Target, a DUF6415 family natural product biosynthesis protein from Streptomyces: MTGDRSPNSPAHEGMRIATRRVLAADAEPPSTDELQDLQRLYRGAIQQLIPRVEDAAFVLPRDDVPRACALVGIGEARRRLDERPATGLPAGIAHAQRLARSVNALLDHAENLRLRAPAR

Starting design, an 89-residue minibinder: MNFNIKLSEEEKEKIAELVLKLFEFIAKGKVSEERKKVYKELEERFLKNEDLKKLYEIYVKSYEKNSGGEEAKRFAIIELGVFYLFVIA

Folding the sequences together gives this model.
Amino acid sequence: MTGDRSPNSPAHEGMRIATRRVLAADAEPPSTDELQDLQRLYRGAIQQLIPRVEDAAFVLPRDDVPRACALVGIGEARRRLDERPATGLPAGIAHAQRLARSVNALLDHAENLRLRAPAR
Amino acid sequence: MNFNIKLSEEEKEKIAELVLKLFEFIAKGKVSEERKKVYKELEERFLKNEDLKKLYEIYVKSYEKNSGGEEAKRFAIIELGVFYLFVIA
């Protein structure tokens, strides 16, 4: 049975490791091929995280502030998925960084909202 | 189709381990024989399970529209790997 939201989820751990590739202060610029792989990874993570954050948010009261913040973050992540950045490596890197920031934000929201779920 | 994929716990753990290893290689930017070996082993395991094979083939077909065959497989392995960690593992 799935469903236990352990704090050490392999998915969450793996995504946080992957986002450091473009967000660490000393990150080397990725090659074109690396960038494609990173963008696929970050986009895939966002696509999986959005419904999970929604599900966690919707069990909370409508006036819950962390719920509202999470829903704003989902909206931003959706807009970033729809972006069409200019061609060229610098624009692609900037887009990947925006995607990676959304991955980390959605991870944070999923973890925070899970801690707020009503006890059963 | 649903998410009750028939895998032993040992197989589930091994696939998760390989996916995390692949993502670490991608994150570190290393191009190595070990990275190629992980892609190949993941593909073999995806093709071995009926449900994972169906998902893998859907992803490959989606990417083949705009990518060469090996590139499409690479992207499919990455995307199914992400799905696997969130949904199955």
């Amino acid at each position: 049975m799935t469903g236990d939201r352990s704090p050490n989820s392999p998915a969450h751990e793996g995504m946080r490791i992957a986002t450091r590739r473009v967000l660490a202060a000393d990150a080397e610029p990725p090659s074109t091929d690396e960038l494609q792989d990173l963008q696929r990874l970050y986009r895939g993570a966002i696509q999986q995280l959005i419904p999970r954050v929604e599900d966690a948010a919707f069990v909370l009261p409508r006036d819950d502030v962390p719920r509202a913040c999470a829903l704003v973050g989902i909206g931003e992540a959706r807009r970033r998925l729809d972006e069409r950045p200019a061609t060229g490596l610098p624009a692609g890197i900037a887009h990947a960084q925006r995607l990676a920031r959304s991955v980390n934000a959605l991870l944070d929201h999923a973890e925070n909202l899970r801690l707020r779920a009503p006890a059963r | 189709m649903n998410f009750n994929i028939k895998l032993s716990e040992e197989e589930k753990e091994k696939i998760a381990e390989l996916v995390l290893k692949l993502f670490e290689f991608i994150a570190k930017g290393k191009v190595s024989e070990e990275r190629k070996k992980v892609y190949k082993e993941l593909e073999e395991r995806f093709l071995k399970n009926e449900d994972l094979k169906k998902l893998y083939e859907i992803y490959v077909k989606s990417y083949e529209k705009n990518s060469g065959g090996e590139e499409a497989k690479r992207f499919a392995i990455i995307e199914l790997g992400v799905f696997y960690l969130f949904v199955i593992a």

The site was mostly helical. The target offered a nonpolar surface that included Pro10, Ala11, Met15, Ile17, Leu38, Leu41, Ala45 and Leu49, along with the polar groups of Gln36, Asp37, Arg40, Gln48 and Arg52. The binder met it mainly with helices 1 and 4.

All structures and outcomes here came from prediction rather than measurement. Each step was compared with the template, the best design up to that point, and mutations were carried forward only where stated.

F75Y, on binder helix 4, was predicted to impair binding. Tyrosine lay against target Gln36 and Arg40 just as phenylalanine had, and its hydroxyl found no hydrogen bond across the interface. An unpaired polar group may have carried a cost, though the local contacts did not establish the cause.

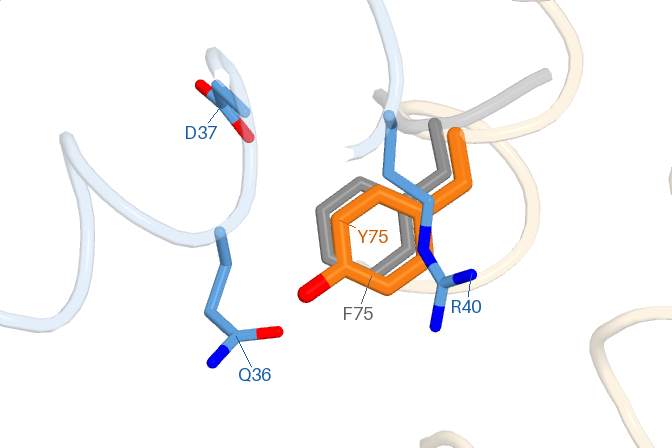
F75Y beside target Gln36, Asp37 and Arg40, with the old side chain gray, the new one orange and target residues blue. These views use one predicted model apiece and draw its polar contacts as dashes; only those that persist from model to model count as bonds in the text.

F75L, at the same position, was predicted to be tolerated. Leucine kept the packing on target Gln36 and Arg40, while binder Tyr63 gained a hydrogen bond to that arginine and binder Glu71 one to the glutamine. An aromatic ring seemed unnecessary for covering these long side chains, but with no net gain the template stayed unchanged.

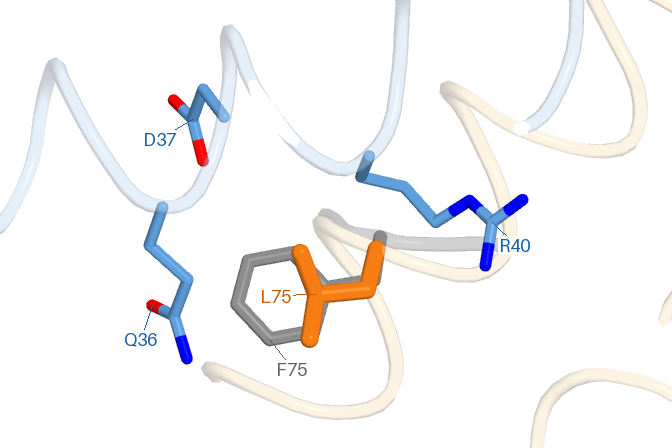
F75L beside target Gln36, Asp37 and Arg40.

The F86Y variant was expected to be a much weaker binder. Near the end of binder helix 4, Phe86 had nestled among target Ala11, Met15, Ala45, Gln48, Leu49 and Arg52. Tyrosine reached target His12 but lost Met15 and Ala45, suggesting that the hydroxyl kept the ring from settling into the nonpolar part of the pocket.

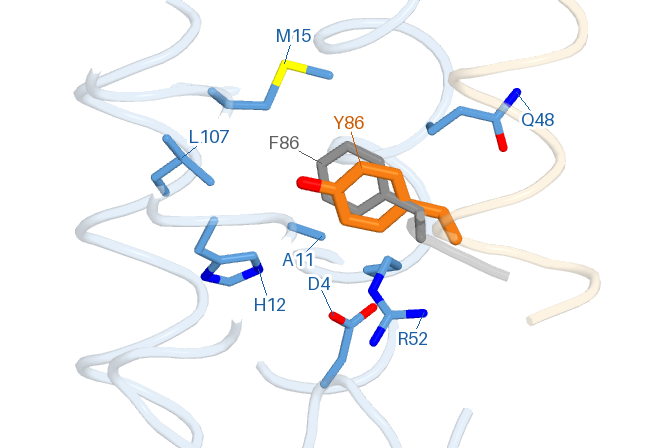
F86Y among target Ala11, His12, Met15, Gln48 and Arg52.

A27Q, on binder helix 1, underperformed in silico. Alanine had rested on target Ile17, and glutamine extended that contact to Ala18. A longer, polar side chain was probably a poor match for this close, nonpolar approach.

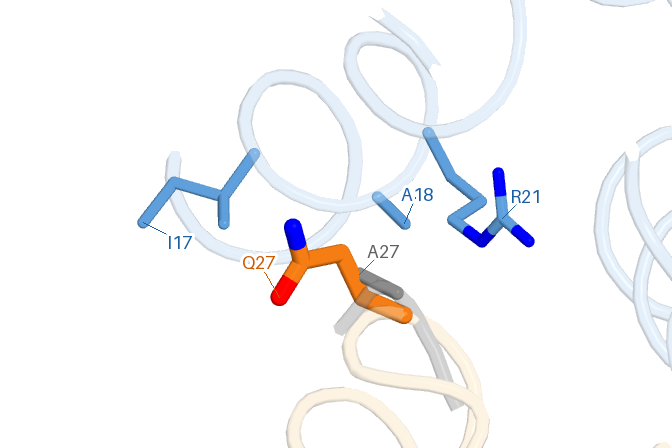
A27Q near target Ile17, Ala18 and Arg21.

F86M was predicted to be damaging. Methionine preserved much of the pocket packing and the backbone hydrogen bond to target Arg52, but no longer reached target Ala11 or Ala45. A slim, flexible chain apparently filled the space less well than a phenyl ring.

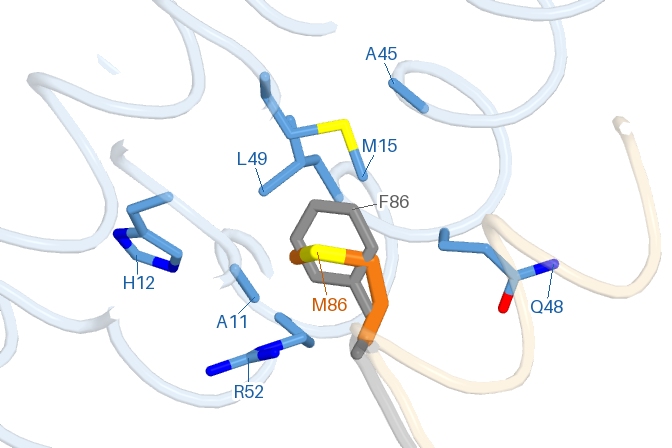
F86M among target Ala11, Met15, Ala45, Leu49 and Arg52.

R74Q, on binder helix 4, was predicted to impair binding severely. Arginine had both packed against target Asp37 and formed a salt bridge with it. With the shorter, neutral glutamine, the binder could not be placed reliably, which pointed to the charge pair as an anchor.

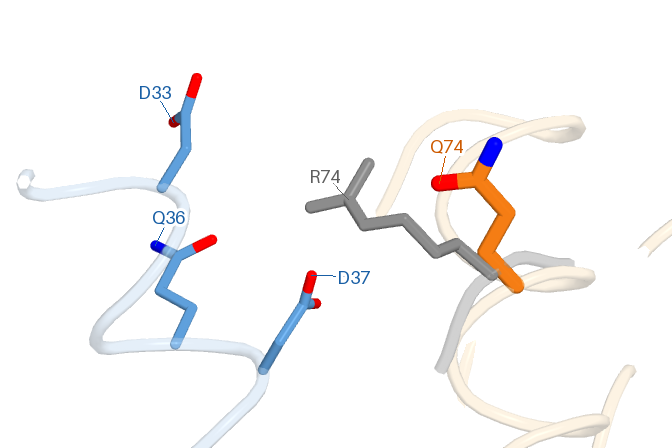
R74Q near target Asp33, Gln36 and Asp37.

V87I was predicted to be harmful. At the end of binder helix 4, valine had only grazed target Gln48 and Arg52, and isoleucine grazed Gln48 alone. Some packing on target Leu41 and Ala45 disappeared elsewhere, but the contacts offered no clear explanation.

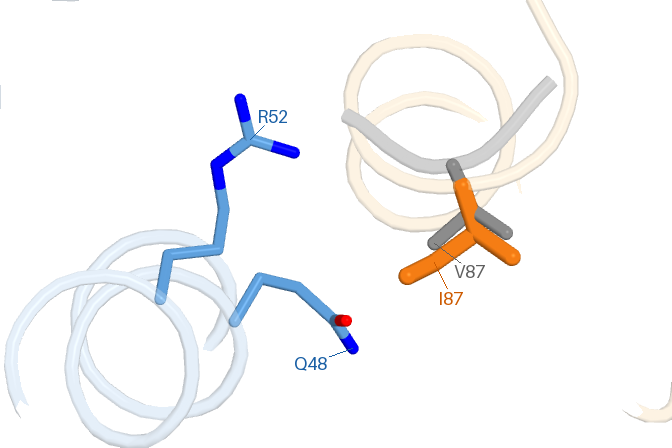
V87I near target Gln48 and Arg52.

I26L, on binder helix 1, was predicted to improve binding greatly, and it entered the template. Isoleucine had packed against target Leu38 and Leu41, whereas leucine only brushed those residues, Arg21 and Asp37. Binder Tyr39 gained a hydrogen bond to target Asp37, while binder Val82 and Phe86 lost some packing. These contacts did not account for so large a gain. Moving the branch point away from the backbone may have suited the helix or relieved crowding.

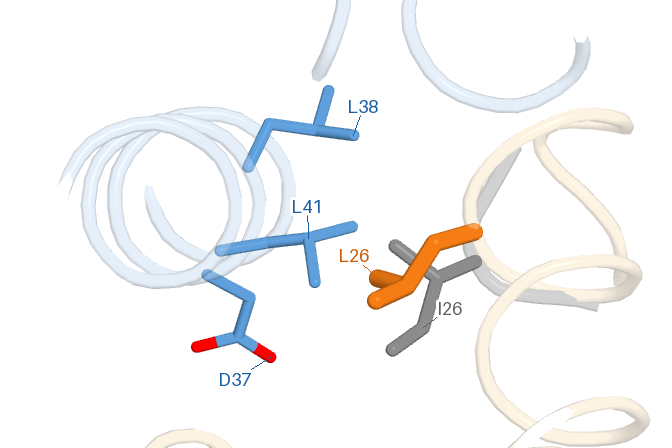
I26L beside target Asp37, Leu38 and Leu41.

L26N underperformed the new template in silico by a wide margin. Asparagine skimmed target Arg21 and Glu34 and left Leu38 and Leu41. Although binder Arg35 regained a salt bridge to target Asp37, even light nonpolar cover over those leucines appeared to matter more.

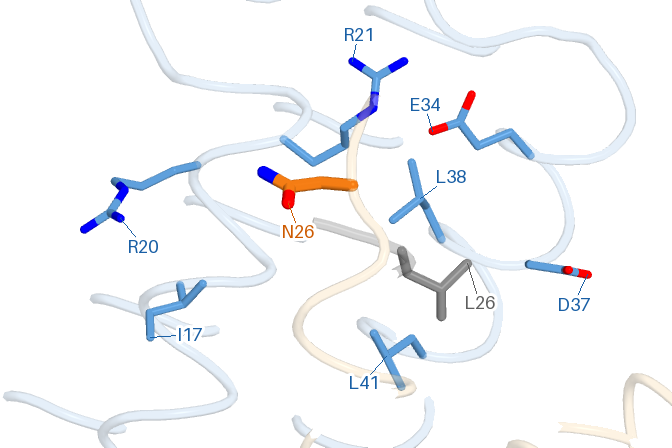
L26N among target Arg21, Glu34, Asp37, Leu38 and Leu41.

E79I, L85F and F86Y, made together on binder helix 4, were predicted to be highly damaging. In the template, Glu79 had lightly touched target Arg40 and Gln47, Leu85 had brushed target Ala11, and Phe86 had occupied its pocket. The variant had no dependable binding pose. F86Y was a plausible contributor given its earlier result, but this step could not separate the three.

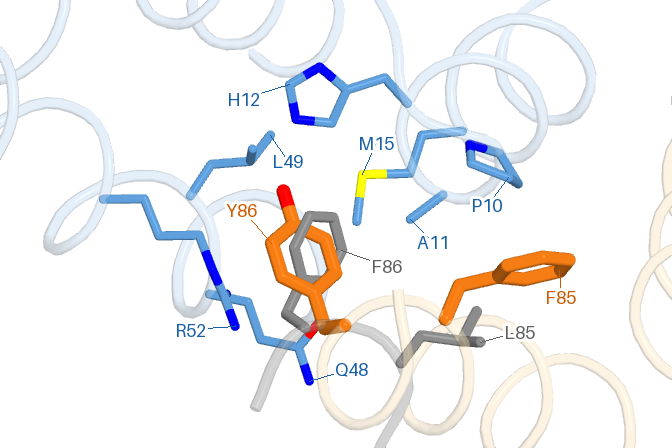
F86Y and L85F near target Pro10, Ala11, Met15, Gln48 and Arg52.

A variant combining E79N, F86Q and A89L was expected to be a far weaker binder. It neutralized binder Glu79, replaced the pocket-filling ring with an amide, and enlarged a loop residue that had made no lasting target contact. Its placement was uncertain, so the loss of the ring was only a likely cause.

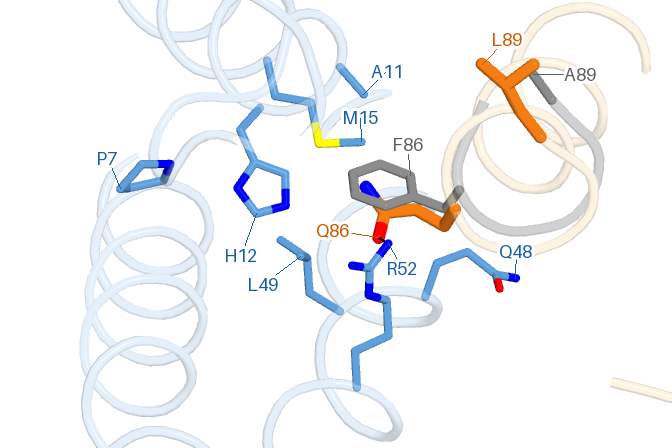
F86Q and A89L near target Pro7, Ala11, Met15, Leu49 and Arg52.

A27I was predicted to be very harmful. Where alanine had met target Ile17, isoleucine also pressed on Ala18 and Arg21. As with glutamine, wider contact did not help, which suggested that binder helix 1 needed a small residue here to sit close to the target.

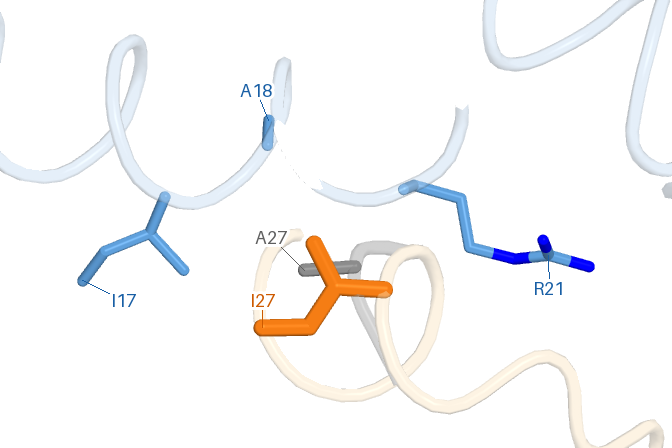
A27I near target Ile17, Ala18 and Arg21.

With I78S, the design underperformed badly in silico. Ile78, in the middle of binder helix 4, had spanned target Asp37, Arg40 and Leu41. No trustworthy pose emerged with serine, which was presumably too small and polar to fill the center of the interface.

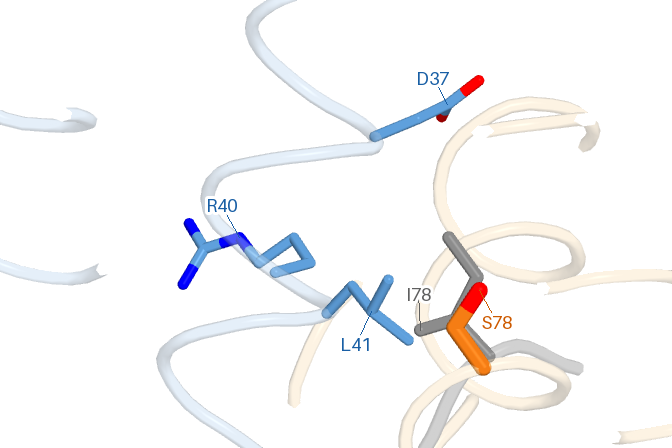
I78S beside target Asp37, Arg40 and Leu41.

Together, L20R, R74E and F83E were predicted to impair binding sharply. Binder Leu20 had rested on target Pro10, Arg74 had paired with target Asp37, and Phe83 had just reached target Gln48. The variant could not be positioned with confidence. Repulsion between binder Glu74 and target Asp37 would fit the R74Q result, though either of the other new charges could have contributed.

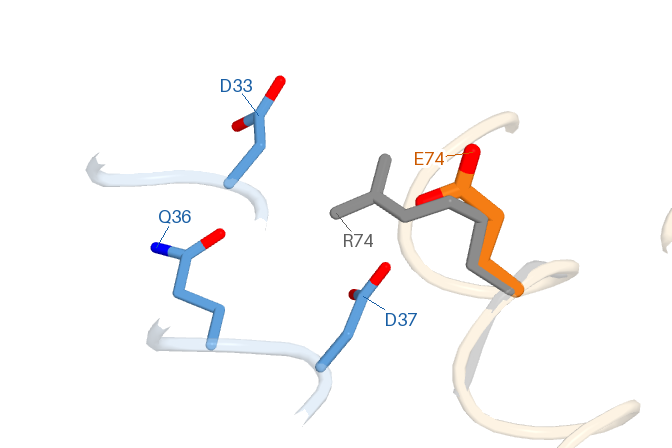
R74E overlaid on the template's pose, near target Asp33, Gln36 and Asp37.

Y63D, on binder helix 3, was predicted to be advantageous and joined I26L in the template. Tyrosine had packed against target Arg40 and hydrogen-bonded to it. Aspartate formed a salt bridge instead, and binder Glu79 gained one to the same arginine. Complementary charge seemed to be worth more there than the ring's packing.

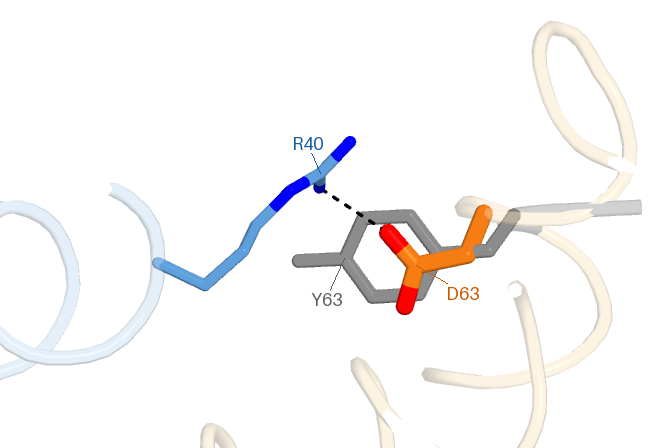
Y63D beside target Arg40.

F75L, tried again on this template, was predicted to be harmless, and the step was not kept. Leucine once more covered target Gln36 and Arg40 in place of phenylalanine. Added packing on those residues by binder Glu71 and Glu79 brought no clear benefit.

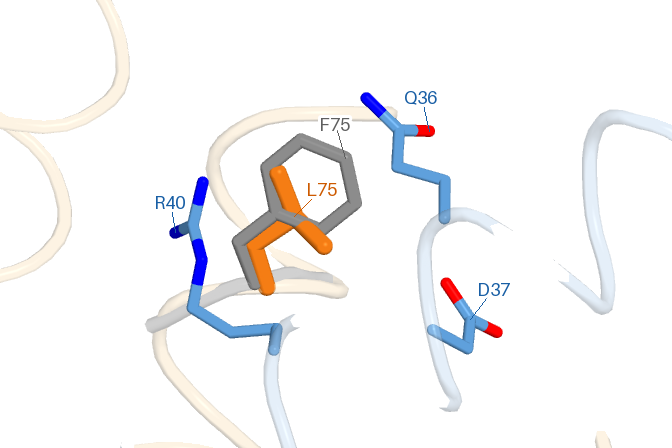
F75L near target Gln36, Asp37 and Arg40.

The combination of F23I, F25L and F75L outperformed the template in silico and replaced it. On binder helix 1, Ile23 kept phenylalanine's contacts with target Gly14 and Leu41 but gave up Met15, while position 25 had no consistent target contact before or after. Binder Leu75 retained its packing and added a backbone hydrogen bond to target Arg40. Binder Ala27 also reached target Ala18, perhaps because a smaller residue at 23 let the helix settle closer. F75L alone had been neutral, so the helix 1 mutations probably contributed, but neither was isolated.

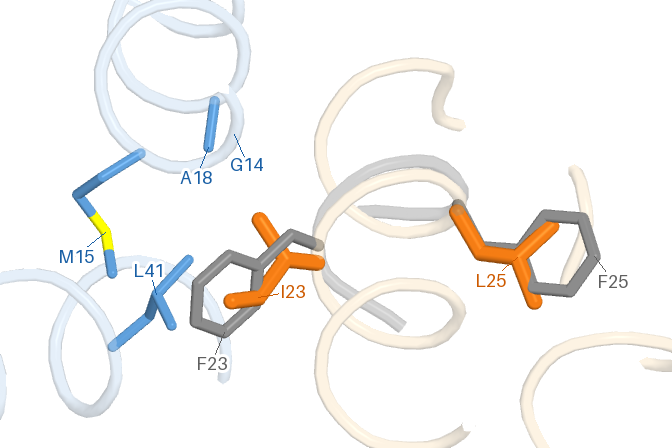
F23I and F25L with target Gly14, Met15, Ala18 and Leu41.

Y39L, on binder helix 2, was predicted to be tolerated but was not adopted. Tyrosine's hydrogen bond to target Asp37 vanished, and leucine made no stable contact in its place. Binder Phe86 also lost its backbone hydrogen bond to target Arg52. Neither bond appeared essential, possibly because binder Arg74 still engaged the aspartate and Phe86 still filled its pocket.

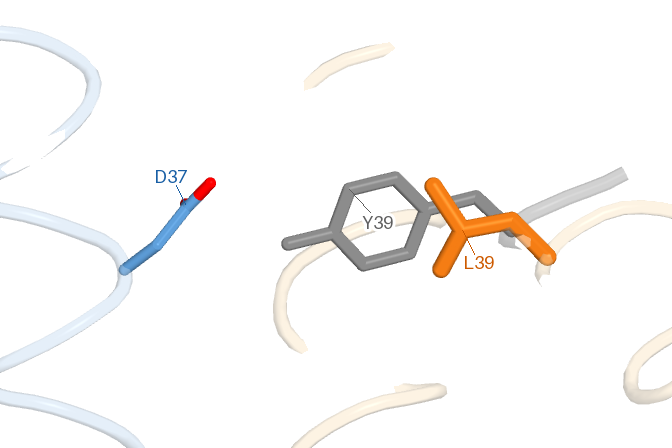
Y39L near target Asp37.

The best design overall carried F23I, F25L, I26L, Y63D and F75L. Its interface was modelled with confidence, and it was expected to be a much stronger binder than the starting design.

Final sequence: MNFNIKLSEEEKEKIAELVLKLIELLAKGKVSEERKKVYKELEERFLKNEDLKKLYEIYVKSDEKNSGGEEAKRLAIIELGVFYLFVIA

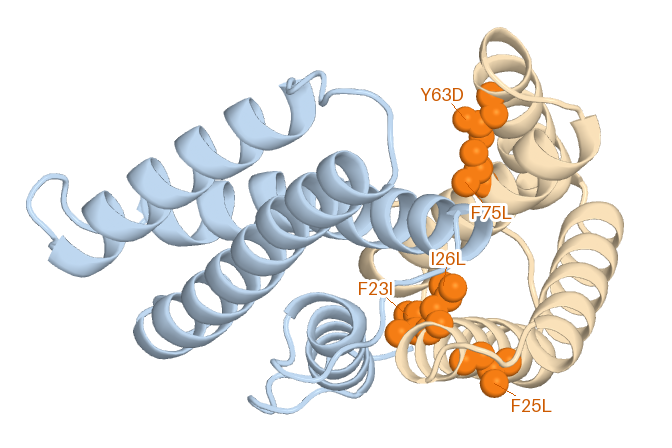
The whole final complex, with the target pale blue, the binder pale orange and side chains that differ from the start as orange spheres.

The predictions favored an interface carried by binder helix 4: arginine at 74 to pair with target Asp37, a substantial nonpolar residue such as isoleucine at 78 over target Leu41, and phenylalanine at 86 in the pocket lined by target Ala11, Met15 and Leu49. Target Arg40 was best met with acidic groups, from binder Asp63 and Glu79. Binder position 75 accepted either leucine or phenylalanine, and position 39 did not need its hydrogen bond. On binder helix 1, they favored leucine at 26 and alanine at 27, with Ile23 and Leu25 supported only as part of a combination.

They disfavored removing the positive charge at binder position 74, putting a small polar residue at 26 or 78, adding a hydroxyl to the rings at 75 or 86, trading the ring at 86 for a flexible chain, and adding bulk at 27 or 87. Matching shape and charge served the modelled interface better than simply touching more of the target.